# Reshaping a minibinder for sirohydrochlorin cobaltochelatase

A tryptophan sits on a helix of sirohydrochlorin cobaltochelatase from Pigmentiphaga, with an arginine on one side and a stretch of proline and leucines just beyond. The 65-residue minibinder followed here began with two helices laid across that site.

Target sequence: MSGRPDMRDETDITAGLDVPAANDMTDVSDAATAQGANPRAMILFAHGARDPRWAEPLHRLADSVRAREPGLPVAIAFLELMTPTLQDAVDMLAAQGARQVDLLPVFWSGAGHVVRDLPDMLRAAQSRHPGMRVRVLPVLSDLPGVLDAVAAAAIDLARTDIHDA

Starting binder: SKSEFYKKLLREQLKIFIKNIEKFIKSGDKTEEEREEMIEDIERSADKIFLLLLMIAIDEEEENQ

Modelled complex:
Amino acid sequence: MSGRPDMRDETDITAGLDVPAANDMTDVSDAATAQGANPRAMILFAHGARDPRWAEPLHRLADSVRAREPGLPVAIAFLELMTPTLQDAVDMLAAQGARQVDLLPVFWSGAGHVVRDLPDMLRAAQSRHPGMRVRVLPVLSDLPGVLDAVAAAAIDLARTDIHDA
Amino acid sequence: SKSEFYKKLLREQLKIFIKNIEKFIKSGDKTEEEREEMIEDIERSADKIFLLLLMIAIDEEEENQ
């Protein structure tokens, strides 16, 4: 019977603002204020490896993100060989209340096989959480400043003997 | 130091990368599917090398500040 065309956007997150309950979850202004209007999170997505030492660079990158944005939940996810998987990371962030999840592909090239499949993989993982919106960011190498930093490191290594061990 | 740790992983990954490239160069008699898997191995190694270089750059930048 409702003739209003207001049902055009199922991603409208104001639904949580309509739940007045006694003093526990009814203060939608406090919940929205604590995480902003649309609680955000980031997934760092990378290849796994059989060598468990490989996880360390990913944790370091996550720490760098957290240092620059202290309130942003950051999860790590691996394509293969390691946990968390992409599904694990999405489920974990959903349980923490994330509504907008940006996935950063930790890859050299946007032309690779995995990067082409990634939007479908992320949508499949998100399908358990209909209130969550997800987005794949440009690959790490395409972000401003990243290639300059890599070039500087490569030049510095060429000036020092990386093989002295 | 974290930089030395990343450099050690980088040396190991560079060896893997070179071996994967040599394998692909010598793969003229392999199927298209086998050659695609070799390309994926090369890409996987390249992605790891890229991240390790970035981590070294971040560590060195933080030390200089």

Each step made substitutions in the parent, the best design up to that point. Every structure and outcome comes from computer prediction, and none was measured at the bench.

## Step 1: R11→D/F50→K/E62→D

R11→D/F50→K/E62→D was predicted to be damaging, and the variant could not be placed reliably. On the binder's second helix, F50 had rested among the target's F107, W108, L140, S141, V146 and V150. Putting a charge in that largely hydrophobic pocket was a plausible cost, though R11's hydrogen bond to the target's I162 backbone and E62's salt bridge to its R60 were also at stake.

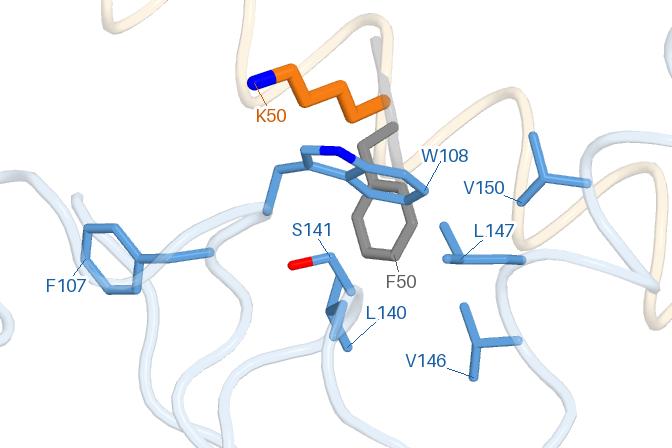
F50→K near target F107, W108 and L140, with the old side chain gray, the new one orange and target residues blue. Dashes in these pictures mark polar contacts in a single prediction; some don't hold up in repeat predictions, and the text doesn't count them.

## Step 2: L10→V/E62→R

L10→V/E62→R was tolerated, scoring about level with the parent, which stayed. The binder's L10 had only grazed the target, and valine made no lasting contact. Arginine at 62 replaced a salt bridge to target R60 with two neighbouring positive charges, suggesting that this bridge contributed little.

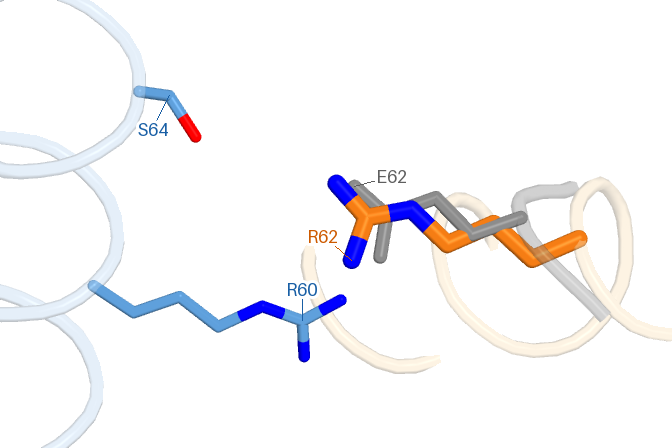
E62→R beside target R60 and S64.

## Step 3: Y6→F/F50→L

Y6→F/F50→L scored above the parent and replaced it. On the first helix, Y6 had touched target P57, whereas phenylalanine also reached E56 and R60. Leucine at 50 gave up target F107 and V146 but kept the rest of the pocket, and the binder's L51 gained target L61. A smaller hydrophobic residue may have let the helix settle better, though neither substitution was tested alone.

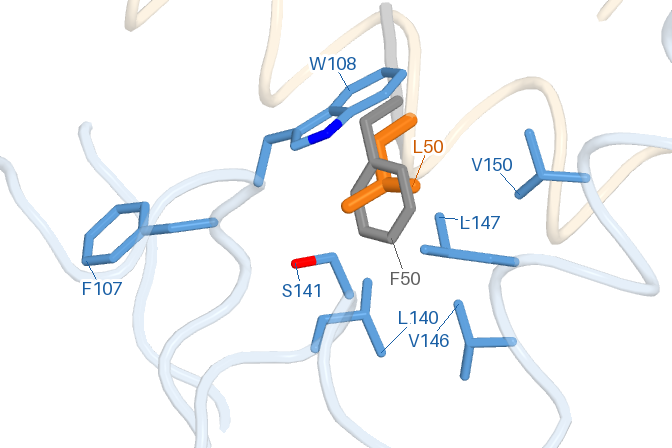
F50→L among target W108, L140, S141 and V150.

## Step 4: F6→L/R44→T/D47→W

With F6→L/R44→T/D47→W, the modelled interaction got much weaker, leaving no trustworthy arrangement. The binder's D47 had hydrogen-bonded to target H47 and the W108 backbone, while R44 leaned on H47. Tryptophan may have been too bulky against those loops, but the shorter side chains at 6 and 44 could also have mattered.

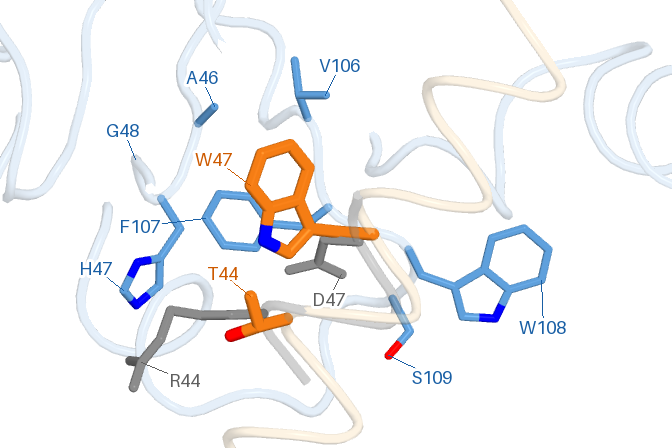
D47→W and R44→T near target H47, F107 and W108.

## Step 5: E36→Q/D47→M

E36→Q/D47→M brought a large predicted loss and an uncertain binding mode. The binder's E36 had no regular partner on the target, so suspicion fell on position 47. Methionine is longer than aspartate and poorly suited to its hydrogen bonds with the target's loops.

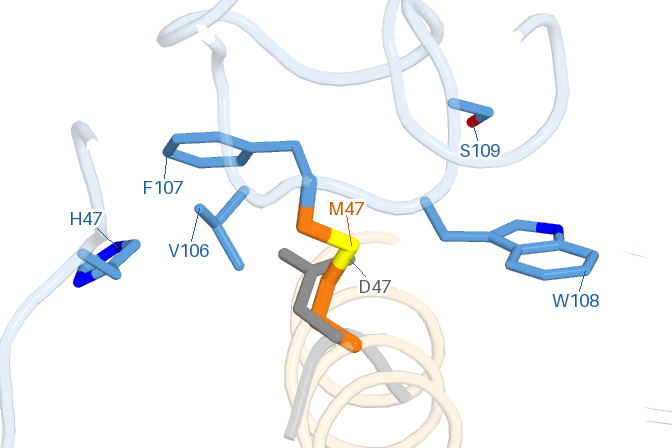
D47→M beside target H47, F107 and W108.

## Step 6: R11→F/E36→W/L51→W

R11→F/E36→W/L51→W scored far below the parent, with no dependable placement. Binder positions 11 and 36 had made no consistent contact, whereas L51 was enclosed by target W54, P57, L58, L61 and V106. A large indole ring probably overfilled that space.

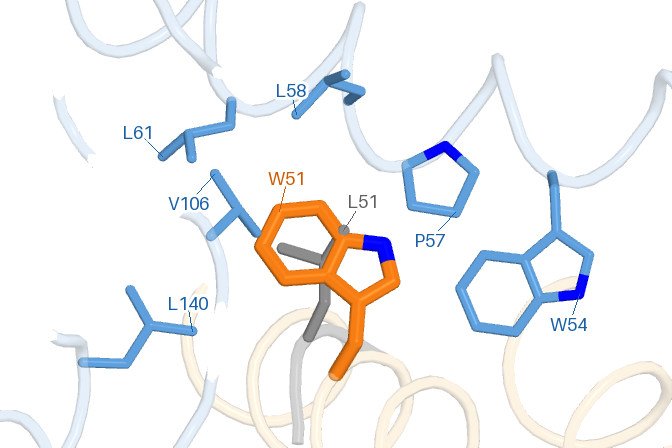
L51→W amid target W54, L58, L61 and V106.

## Step 7: F6→D/A57→M

F6→D/A57→M was predicted to diminish binding. Aspartate at 6 formed a salt bridge with target R60, but the ring's contacts with E56 and P57 went, as did the binder's E62 bridge to R60. Methionine at 57 reached beyond target A149 to A152 and A153. The new contacts apparently did not repay the lost aromatic packing.

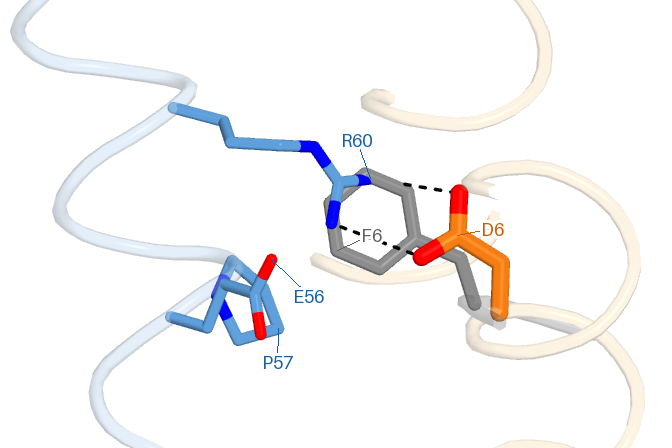
F6→D beside target E56, P57 and R60.

## Step 8: K48→D/L51→Y

The modelled interaction weakened sharply with K48→D/L51→Y, and the binder's position became unclear. Its K48 had lain against target W54, which a short acid would cover poorly. Tyrosine at 51 brought both bulk and a hydroxyl to a hydrophobic pocket, so either change could have contributed.

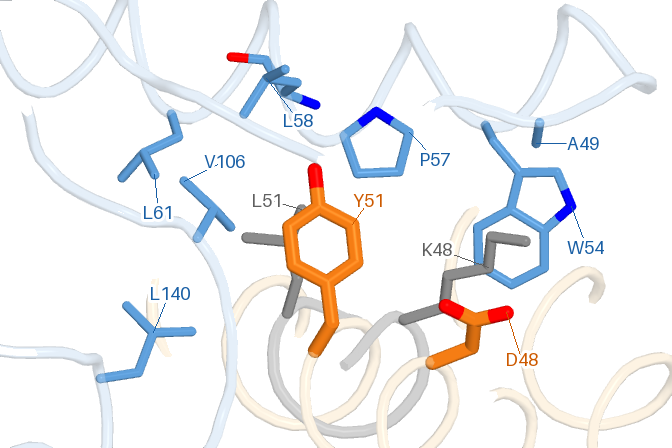
L51→Y and K48→D near target A49, W54 and L58.

## Step 9: K7→W/L10→W/M55→E

K7→W/L10→W/M55→E was predicted to be severely damaging and gave no credible complex. The binder's M55 had covered target P57, R60 and L61. Glutamate might pair with the arginine, but would place a charge over nonpolar neighbours. The tryptophans, at positions that had faced target L157, may also have crowded the interface.

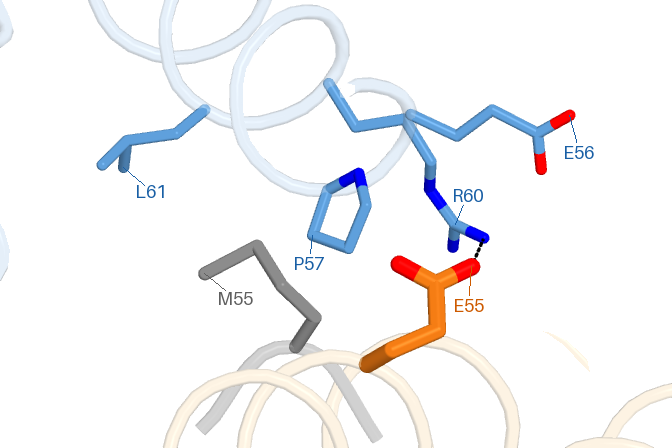
M55→E near target P57, R60 and L61.

## Step 10: K7→R/E12→R

K7→R/E12→R scored below the parent. Arginine at 7 kept the contact with target L157. At 12, the charge reversal exchanged a salt bridge with target R53 for one with D51 and left a positive charge beside R53. The binder's L9 also lost touch with R53, hinting that this arginine was better served by an acidic neighbour.

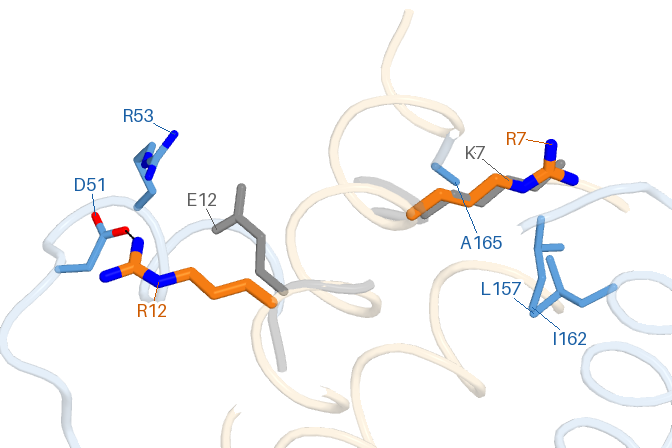
E12→R and K7→R with target D51, R53 and L157.

## Step 11: R44→K/D47→S

R44→K/D47→S was a predicted gain and became the parent. Lysine at 44 stayed against target H47 and added a salt bridge to E80. Serine at 47 lost the hydrogen bond to H47 but kept the one to the target's W108 backbone, along with the F107 contact. The binder's E40 also reached target H113. A small polar residue seemed to suit position 47, although the credit belonged to the pair.

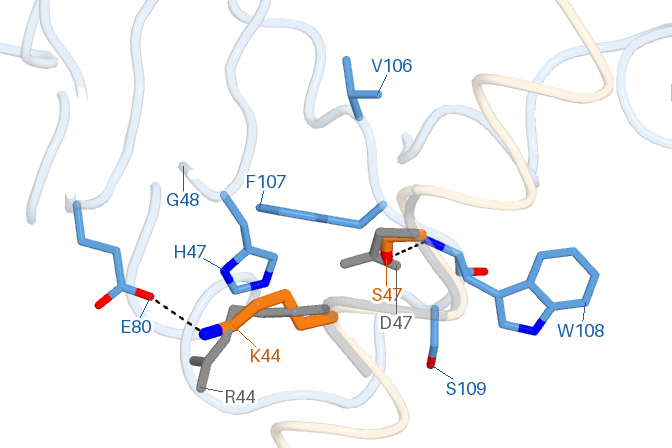
D47→S and R44→K near target H47, E80 and W108.

## Step 12: L50→F/A57→S/E62→Y

A large predicted loss followed L50→F/A57→S/E62→Y, with no convincing docked structure. Serine put a hydroxyl where the binder's A57 had met target A149, and tyrosine removed the charge that paired with target R60. Yet phenylalanine at 50 had fitted in the starting design, and position 62 had tolerated arginine. The earlier contacts did not explain a drop this large.

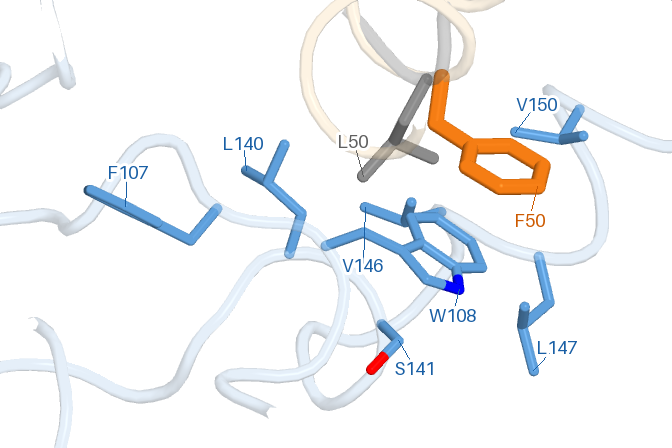
L50→F among target F107, W108, L140 and V150.

## Step 13: K48→F/L52→I/M55→A

K48→F/L52→I/M55→A was predicted to boost binding, and all three were carried forward. Phenylalanine at 48 lost lysine's hydrogen bond to the target's G48 backbone and only brushed the area around H47 and W54. Isoleucine at 52 added target W54 to its P57 contact. Alanine at 55 withdrew from target L61, which the binder's L54 and I58 now reached. Trimming methionine may have made room for its neighbours.

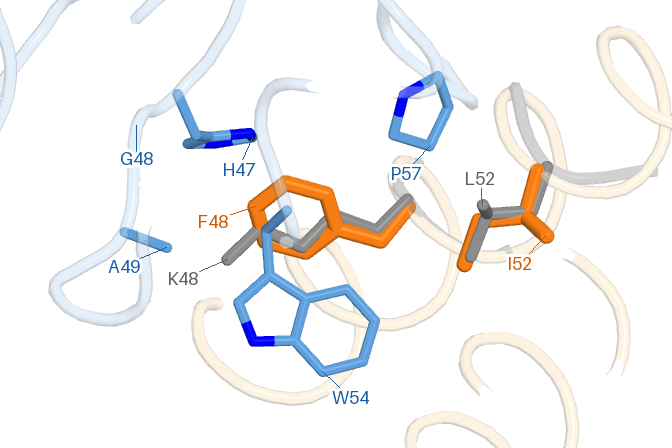
K48→F and L52→I near target H47, W54 and P57.

## Step 14: L9→E

On its own, L9→E made the modelled interaction far weaker, and no reliable pose remained. The binder's L9 had nestled against target R53, W54 and P57. Despite the nearby arginine, this spot appeared to need nonpolar contact more than an opposite charge.

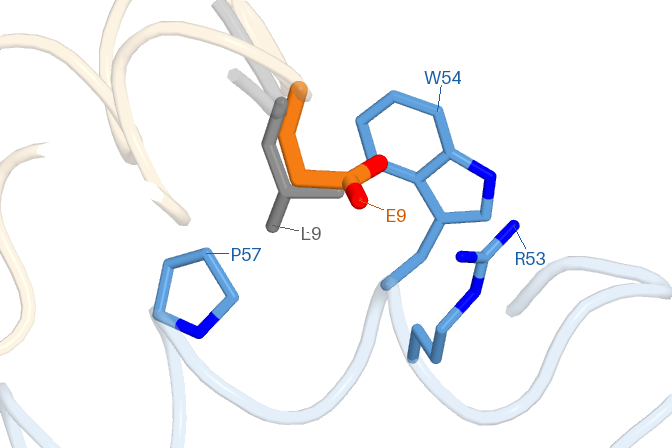
L9→E beside target R53, W54 and P57.

## Step 15: R11→K

R11→K made essentially no difference to the prediction, so the parent was kept. The binder's arginine had no stable partner, and lysine's new contact with target I162 seemed too peripheral to matter.

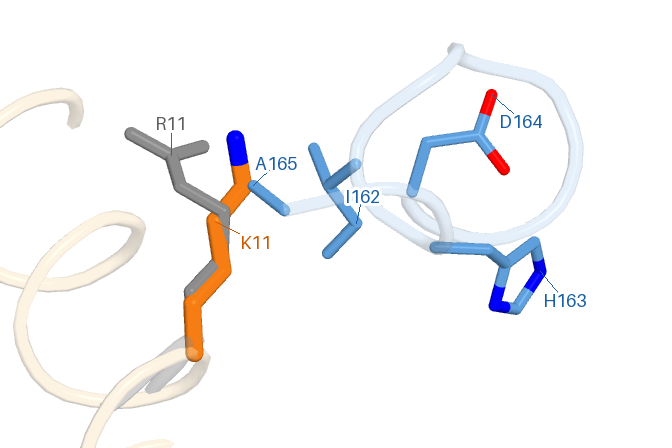
R11→K near target I162, H163 and D164.

## Step 16: L10→A/E40→Q

L10→A/E40→Q was predicted to be neutral and was not adopted. Alanine at 10 skimmed target L157, as leucine had. Glutamine at 40 reduced a hydrogen bond with target H113 to a glancing contact, while the binder's K7 gained a salt bridge to target D156. Either the hydrogen bond was worth little or gains elsewhere offset it.

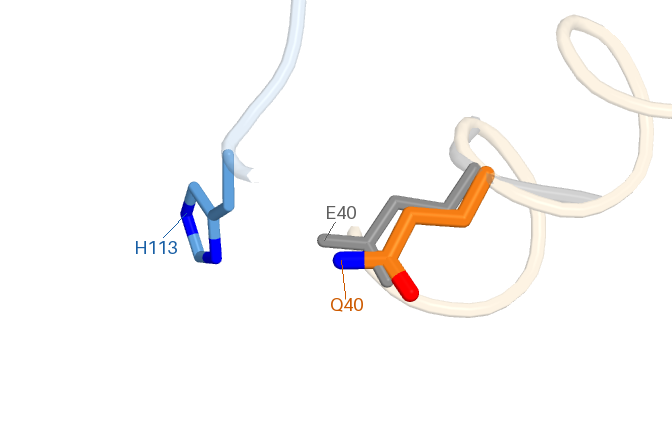
E40→Q beside target H113.

## Step 17: L10→F/L51→D

L10→F/L51→D scored far below the parent and left the placement unresolved. The binder's L10 had been marginal, but L51 filled the space between target P57, L58, L61 and V106. Burying a carboxylate there, away from water, was the likelier cost.

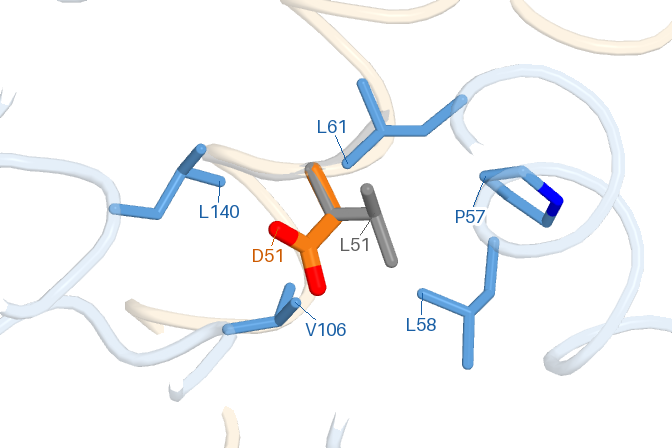
L51→D, laid onto the earlier design's pose, among target P57, L58, L61 and V106.

## Step 18: E40→F

E40→F alone was predicted to be advantageous and gave a new parent. The binder traded its hydrogen bond to target H113 for ring contacts with H47, L79 and V114, and its I16 came to rest on target W54. Phenylalanine probably covered a nonpolar patch that neither glutamate nor glutamine could use.

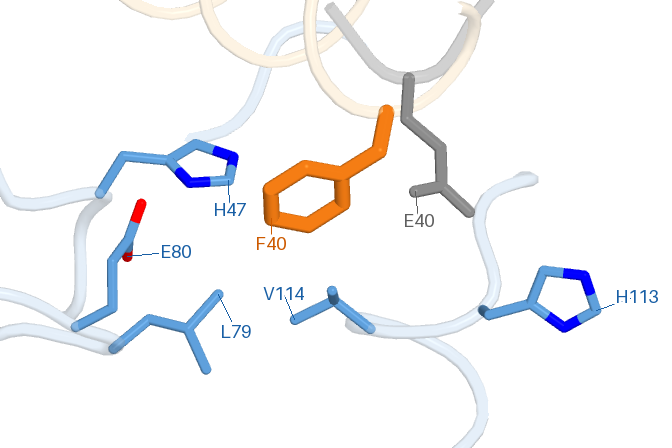
E40→F near target H47, L79, H113 and V114.

## Step 19: K7→L/F48→S

The modelled interaction got weaker with K7→L/F48→S, and the parent stood. Leucine at 7 preserved the contact with target L157. The binder's F48 had by now settled against target H47 and W54, whereas serine only just reached W54. Losing the ring was the more likely cause.

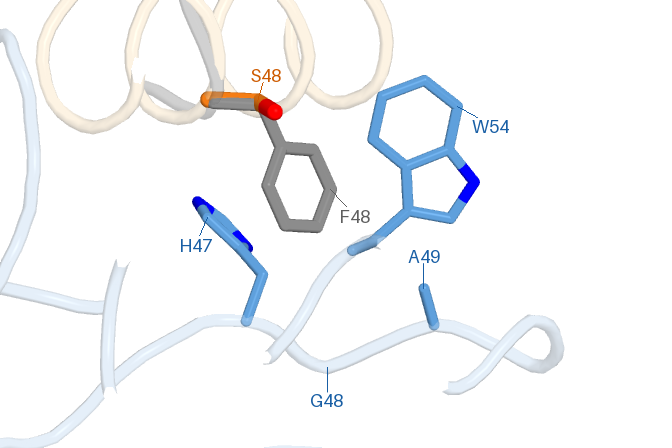
F48→S beside target H47 and W54.

## The final design

The best design came from step 18 and carried Y6→F/E40→F/R44→K/D47→S/K48→F/F50→L/L52→I/M55→A. It scored far above the start, with a confidently predicted interface.

Final binder: SKSEFFKKLLREQLKIFIKNIEKFIKSGDKTEEEREEMIFDIEKSASFILLILLAIAIDEEEENQ

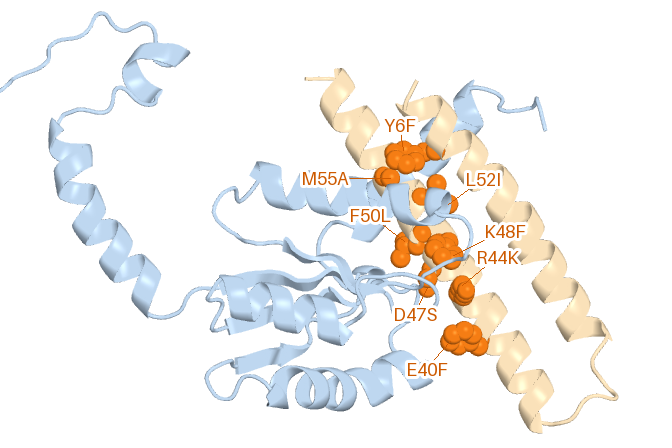
The final complex, with the target pale blue, the binder pale orange and side chains that differ from the start as orange spheres.

## What this target wants

The predictions favor a hydrophobic core of moderate size on the second helix: binder L50 against target W108, L140 and V150, and L51 against L58, L61 and V106. A small A55 fits with binder L54 and I58 reaching target L61. They also favor nonpolar cover for target W54 and P57, supplied by binder F6, L9, F48 and I52.

At the target's loops, the favored residues are an aromatic at binder 40, a lysine at 44 within reach of target E80, and a small hydrogen-bonding side chain at 47. An acid at binder 12 complements target R53, while conservative changes at 10 and 11 appear to matter little.

The predictions argue against charge at binder 6, 9, 50 or 51, large rings at 51, and bulk at 47. The evidence is firmest for leucine over glutamate at 9 and phenylalanine over glutamate at 40, each tested alone; the other preferences are inferred from combined substitutions.